Target, a flagellar export chaperone from Pseudomonadota (possibly a single domain of it): MNSAQTLMTYDAILAITGKMLAAAQNNKWDQLILLEQECRKLTDLLIKHDPEPILDKELLQKKVKIINQILADDAQIKAITEPWMIKLQDMLNANGHTRNLQHAYQPINNM

Starting binder, a 112-residue nanobody (VHH): EVQLVESGGGLVQAGGSLRLSCVASGITISDIVMAWYRQPPGNERDWVATITTVLTLYADSVKGRFTVSRDNAKNTLYLQMNSLEPEDTATYYCWDMDNLIWGQGTLVTVSS

In silico complex, binder last:
């Protein structure tokens, strides 16, 4: 995966994390789940195609800026969703059930 | 085995419209990420637009003028180009982002 393909993949991820944040802010949990699945597909493409190191200084700065914006969106999404996830986990732990629900909203910064 | 074939390029006057097609074979495009790129004469390939299963994305230079879409029944990706400018002159390529497969390209020439 070359530098242009890599940057476009990060641009697509940023667009999706922006929509995920809006969905989380508006309690549209079904939409958030669908967007998370799409975001995961794009992050998986980065892993599958093993991006080349970006050597051009201007393109590297652009990549860093995009990644920082993605991480900012992810942090806000986590701040909205994590208290709800903890509440659900506490209910499930009190009943002795598995912890599989924590997987549904894994933060993007785990890329 | 996987093939992308672009068509619909040609000569068009500034302010005009053109619709590009990219027919896919050997893959089903409904669930993959696809894109349009363009290569102006003497320059590198530039990103134009991306389509995912849930959204579309556009370069700032084409936003509001170009629309990417797909017809899953025809296994075809489209690029509708409106309000064309001489700066849009390029060879246009469709790209399968999931498999990193390029089409052969179709030339668009916008005359002033």
């Amino acid at each position: 995966m070359n530098s242009a393909q890599t940057l476009m993949t990060y641009d697509a991820i940023l667009a999706i994390t922006g929509k995920m944040l809006a969905a989380a802010q508006n309690n549209k949990w079904d939409q958030l789940i669908l967007l998370e699945q799409e975001c995961r597909k794009l992050t998986d493409l980065l892993i599958k195609h093993d991006p080349e190191p970006i050597l051009d200084k201007e393109l590297l700065q652009k990549k860093v800026k995009i990644i920082n914006q993605i991480l900012a969106d992810d942090a806000q999404i986590k701040a909205i969703t994590e208290p709800w996830m903890i509440k659900l986990q506490d209910m499930l732990n009190a009943n002795g059930h598995t912890r599989n629900l924590q997987h549904a909203y894994q933060p993007i910064n785990n890329m | 085995e996987v093939q992308l074939v672009e068509s619909g390029g040609g000569l068009v006057q500034a302010g005009g419209s053109l619709r590009l097609s990219c027919v896919a074979s050997g893959i089903t495009i409904s669930d993959i990420v696809m894109a349009w790129y363009r290569q102006p004469p003497g320059n590198e390939r530039d990103w134009v637009a991306t389509i995912t299963t849930v959204l579309t994305l556009y370069a700032d230079s084409v936003k509001g003028r170009f629309t990417v879409s797909r017809d899953n029944a025809k296994n075809t990706l489209y690029l509708q180009m409106n309000s064309l400018e001489p700066e849009d002159t390029a060879t246009y390529y469709c790209w399968d982002m999931d498999n990193l497969i390029w089409g052969q390209g179709t030339l668009v020439t916008v005359s002033s």

The site was a mostly helical surface formed by the target's first nineteen residues, the stretch from Leu34 to His49, and Lys62. It mixed hydrophobic side chains, such as Met8, Ile16, Leu42 and Leu45, with charged ones, such as Lys19, Glu38, Lys41 and Lys48. All structures and effects on binding here are computed estimates, presumably reasonable, and none was measured.

Each variant carried one substitution in the parent, the best design up to that point. Numbering runs sequentially along each chain and follows no antibody scheme. The first parent was the starting nanobody, which could not be placed reliably on the target.

## Variant 1: L57V

The L57V variant's affinity probably sank below the parent's. Valine shortened the binder's Leu57, in CDR2, and moved its branch next to the backbone. Neither design had a dependable placement, so the decline could not be traced to a contact. Leu57 stayed.

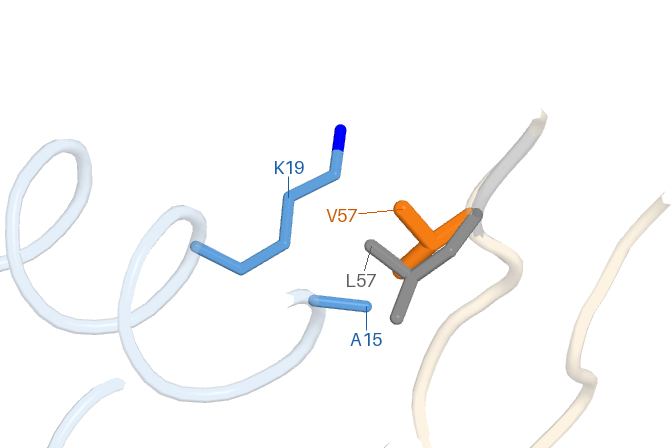
L57V near target Ala15 and Lys19, with the old binder laid onto the new pose, the old side chain gray, the new one orange and target residues blue. Throughout, dashed lines are the polar contacts of just the one model drawn; the text follows the consensus of the predictions, so the two can differ.

## Variant 2: L55K

Given L55K, the variant was expected to fall short of the parent in binding. A hydrophobic CDR2 side chain became a flexible, positively charged one, which is generally costly to bury. With the docking still uncertain, that remained only a possible cause. Leu55 was kept.

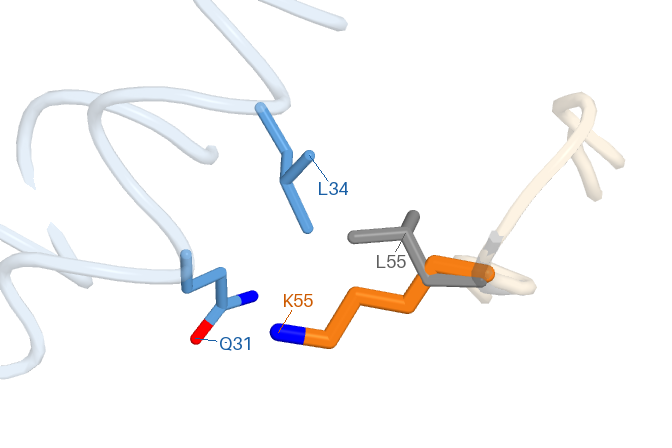
L55K near target Gln31 and Leu34, with the old binder laid onto the new pose.

## Variant 3: D98K

Adding D98K was predicted to weaken binding. It reversed the charge of the binder's Asp98 in CDR3 and lengthened the side chain. No partner on the target could be assigned to either residue, and the substitution was dropped.

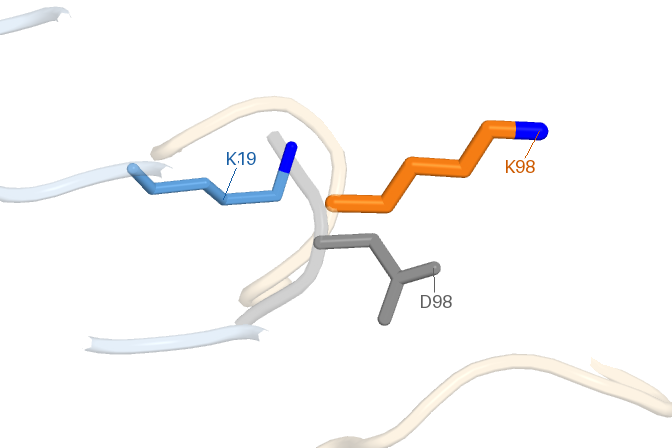
D98K near target Lys19, with the old binder laid onto the new pose.

## Variant 4: V33M

With V33M, affinity probably fell below the parent's. Methionine gave this CDR1 position more hydrophobic reach than the compact valine, but the nanobody still found no settled orientation. Contacts offered no explanation, and Val33 remained.

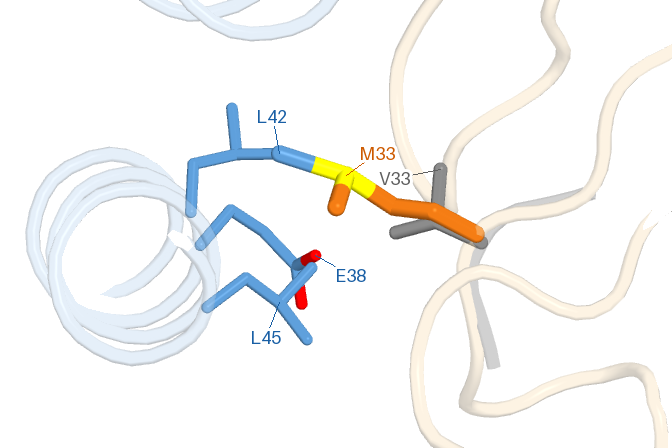
V33M with target Glu38, Leu42 and Leu45.

## Variant 5: L100V

The L100V variant was expected to bind less well than the parent. The binder's CDR3 stayed hydrophobic at this position but lost a carbon and gained a β-branch, which restricts backbone shape. The complex was too uncertain to show whether either mattered. Leu100 stayed.

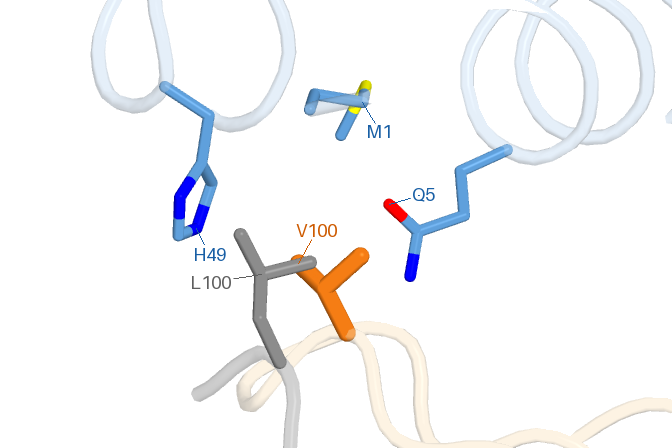
L100V with target Met1, Gln5 and His49.

## Variant 6: M97I

Introducing M97I made the predicted binding weaker. Methionine can bend to follow an uneven surface, whereas isoleucine is shorter and stiffer. That may have counted against it in CDR3, although no trustworthy interface supported the idea. The binder kept Met97.

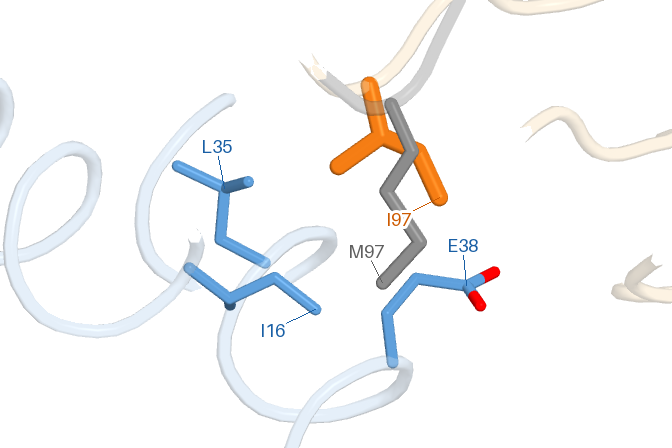
M97I near target Ile16, Leu35 and Glu38, with the old binder laid onto the new pose.

## Variant 7: W95L

Affinity probably dropped below the parent's with W95L. The substitution removed a broad aromatic ring from the start of CDR3, leaving less surface to pack against either the target or the nanobody itself. The binding mode remained unresolved, and Trp95 was retained.

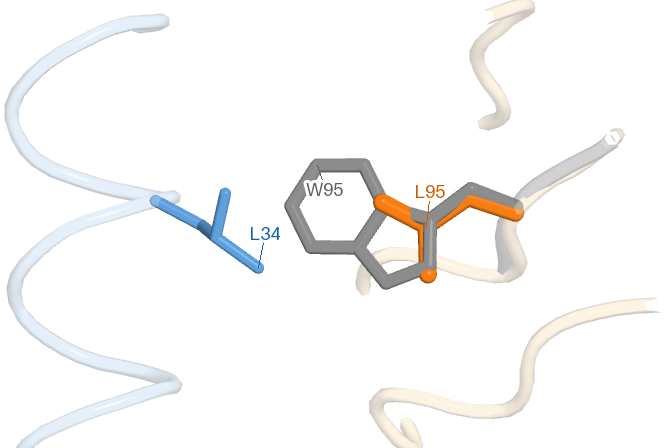
W95L near target Leu34, with the old binder laid onto the new pose.

## Variant 8: L57A

Given L57A, the variant was expected to trail the parent. Alanine cut this CDR2 side chain back to a methyl group. Together with the valine result, this suggested that leucine's length was useful, though there were still no reliable contacts to check. Leu57 stayed.

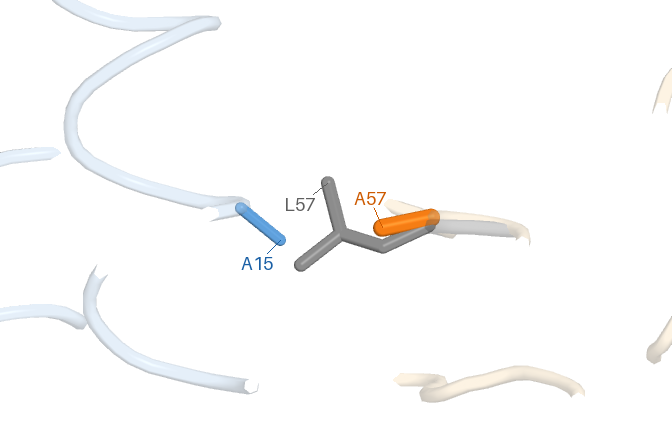
L57A near target Ala15, with the old binder laid onto the new pose.

## Variant 9: L100I

Adding L100I was predicted to loosen binding. Isoleucine matches leucine in size but branches next to the backbone, as valine does. The two results hinted that shape mattered at this CDR3 position, although the placement was again uncertain. Leu100 was kept.

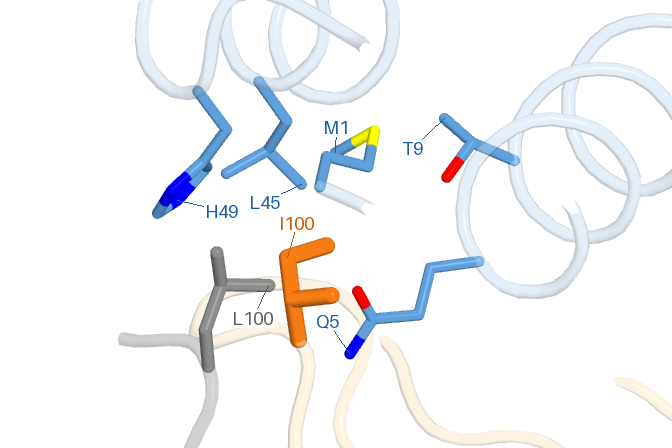
L100I with target Met1, Gln5, Thr9, Leu45 and His49.

## Variant 10: V54T

The V54T variant's affinity probably slipped below the parent's. Threonine kept the outline of this CDR2 valine while swapping a methyl for a hydroxyl. The added polarity may have been unhelpful, but no firm interface showed where it pointed. Val54 remained.

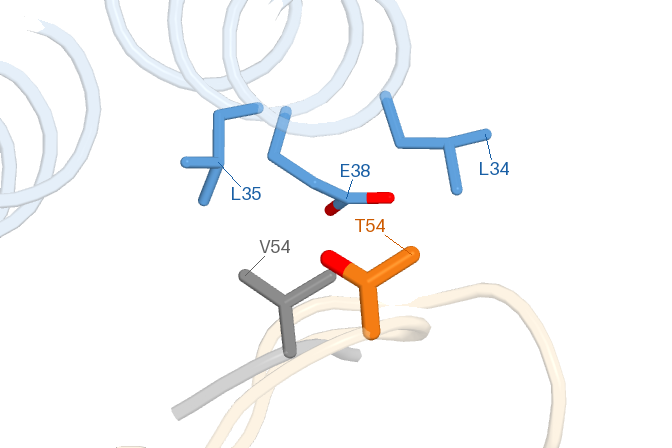
V54T with target Leu34, Leu35 and Glu38.

## Variant 11: D98Y

With D98Y, the variant was expected to fall short of the parent. Tyrosine put a large neutral ring in place of the small CDR3 acid. Like lysine, it removed the negative charge and added bulk, and without a credible docking those effects could not be separated. Asp98 stayed.

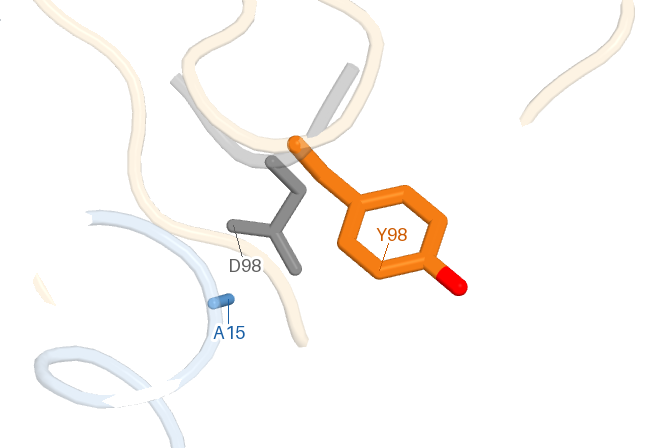
D98Y near target Ala15, with the old binder laid onto the new pose.

## Variant 12: T52L

Adding T52L was predicted to make binding much tighter. With threonine at this CDR2 position the nanobody had lacked a definite placement. With leucine it settled onto the target, and the new side chain lay against target Glu38 and Leu42.

Leucine reaches farther than threonine and has no hydroxyl to satisfy. It plausibly formed a hydrophobic anchor by covering Leu42 and the nonpolar stem of Glu38, since even a charged residue offers carbon atoms for packing. This variant became the parent.

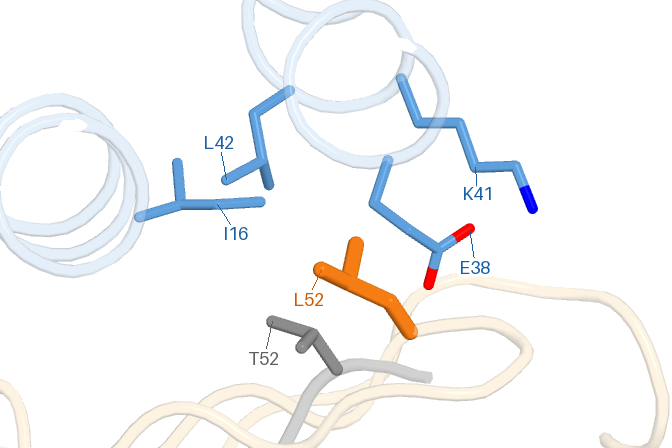
T52L with target Ile16, Glu38, Lys41 and Leu42.

## Variant 13: L100T

The L100T variant's affinity probably sank far below that of the new parent. The binder's Leu100 had rested on target Met1 and His49. Threonine kept His49 and met Gln5, including through a backbone hydrogen bond, but lost Met1.

The interface also shifted elsewhere. Binder Asp98 gained contact with target Leu45, and binder Trp102 with target Met8. However, the binder's Trp47 left target Met8 and Ala12, and its Leu55 left target Lys19. The new hydrogen bond apparently did not repay the lost packing. Valine, isoleucine and threonine are all β-branched, so a preference for leucine's shape would fit all three results. Leu100 was retained.

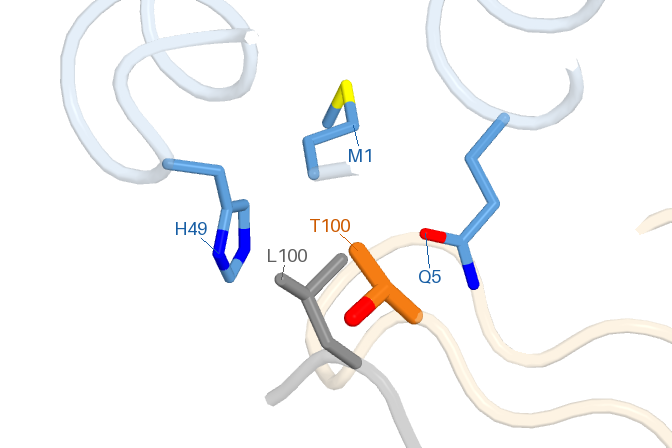
L100T with target Met1, Gln5 and His49.

## Variant 14: S30G

Given S30G, the variant was expected to bind far less well than the parent. Neither serine nor glycine at this CDR1 position touched the target consistently, so contacts did not explain the loss. Glycine allows more backbone freedom and may have loosened the loop, but that was conjecture. Ser30 stayed.

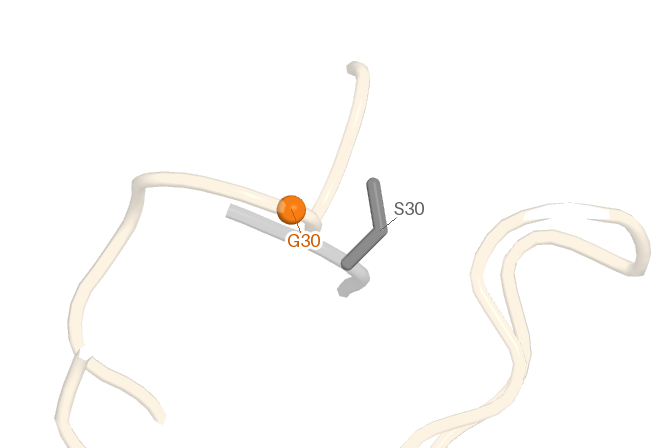
S30G, with no target residue close enough to be drawn.

## Variant 15: T53S

Introducing T53S was predicted to tighten binding. The binder's Thr53, in CDR2, had made a backbone hydrogen bond to target Glu38 and a side-chain hydrogen bond to target Lys41. Serine preserved both, and its side chain also bonded to Glu38.

Losing threonine's methyl probably freed the hydroxyl to turn toward both charged residues. A hydroxyl suits such a pair because it can donate a hydrogen bond to the carboxylate while accepting one from the lysine. The variant, carrying T52L and T53S, became the parent.

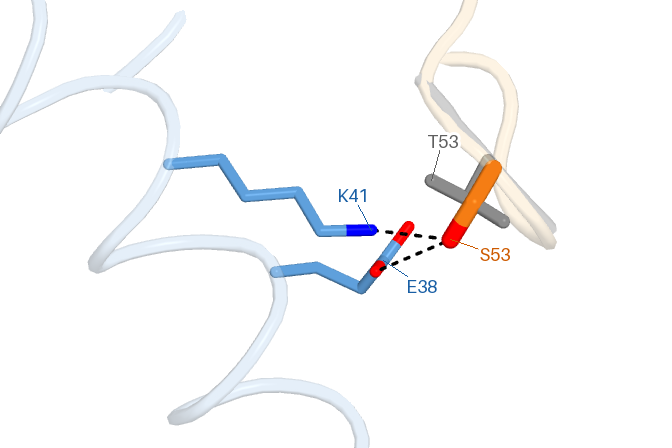
T53S with target Glu38 and Lys41.

## Variant 16: D98S

With D98S, affinity probably fell far below the parent's. The binder's Asp98 had made backbone hydrogen bonds to target Lys48 and His49, and serine kept them. The contact changes lay elsewhere. Binder Val33 gained packing on target Leu42, and binder Leu55 a backbone hydrogen bond to target Glu38. In the framework, Arg45 lost target Ala4 and Met8, and Trp47 also lost Met8.

Lysine, tyrosine and serine all removed the negative charge, so aspartate may have helped through attraction to nearby Lys48 or by shaping CDR3. No salt bridge was seen to confirm the first idea. Asp98 was kept.

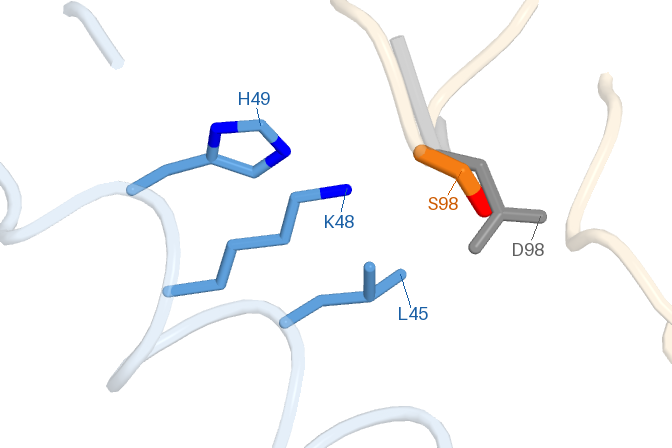
D98S with target Leu45, Lys48 and His49.

## Variant 17: L57H

The L57H variant was expected to fall well short of the parent in binding. The binder's Leu57 had spanned target Ala12, Ala15, Ile16 and Lys19, whereas histidine touched only Ala15. Binder Asp31 gained a backbone hydrogen bond to target Lys41, and binder Val33 reached target Leu42. Meanwhile, the binder's Arg45 came away from target Ala4 and Met8, and its Trp47 from target Asp11.

A flat, polar ring seemed poorly suited to a patch made of alanines, an isoleucine and a lysine side chain. With valine and alanine also disfavored, the position appeared to need both leucine's reach and its hydrophobicity. Leu57 stayed.

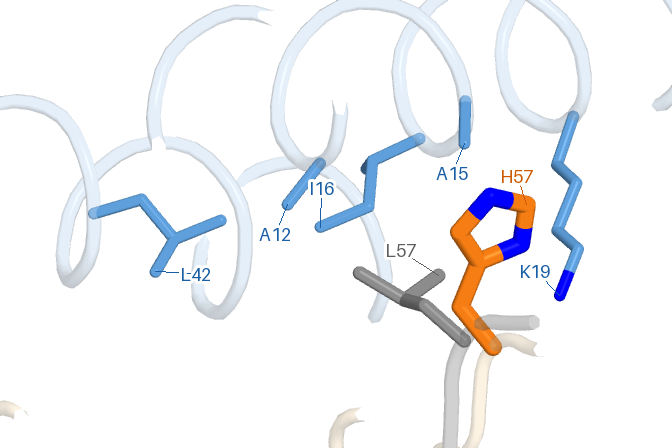
L57H with target Ala12, Ala15, Ile16, Lys19 and Leu42.

## The resulting design

The best design carried T52L and T53S. It was predicted to bind far better than the starting nanobody, and its interface was modelled with confidence.

Final binder: EVQLVESGGGLVQAGGSLRLSCVASGITISDIVMAWYRQPPGNERDWVATILSVLTLYADSVKGRFTVSRDNAKNTLYLQMNSLEPEDTATYYCWDMDNLIWGQGTLVTVSS

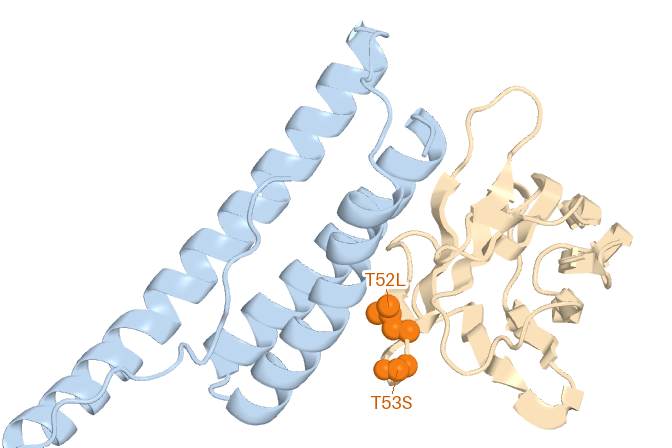
The whole final complex, with the target pale blue, the binder pale orange and the side chains changed from the start as orange spheres.

## What this target wants from a binder

The predictions favored a CDR2 that combined hydrophobic packing with a small hydrogen-bonding residue. Binder Leu52, the source of the large gain, lay on target Glu38, Lys41 and Leu42, while Ser53 bonded to Glu38 and Lys41. The binder's Val54 covered target Leu34 and Glu38, its Leu55 covered Ile16, Lys19, Leu35 and Glu38, and its Leu57 covered the patch from Ala12 to Lys19. Aliphatic side chains were preferred at all three, although 54 and 55 were varied only before the placement settled.

In CDR3, the predictions favored aspartate at 98, beside target Lys48 and His49, and leucine at 100, against target Met1 and His49. The binder's Trp95 supplied a large ring for target Gln5 and Met8. Its flexible Met97 reached target Thr9 and Leu45 and made a backbone hydrogen bond to His49. Val33 in CDR1 also touched target Leu45.

The framework carried part of the interface too. Binder Tyr37, Arg45 and Trp47 gathered around target Met8, with Trp47 extending to Asp11, Ala12 and Ala15. These positions were never varied, but several large predicted losses coincided with their contacts coming apart, even as new ones formed elsewhere.

The predictions argued against shorter or polar residues at binder position 57, β-branched residues at 100, loss of the acid at 98, and glycine at 30. They favored leucine at 52 and serine at 53, with the surrounding hydrophobic surface left intact.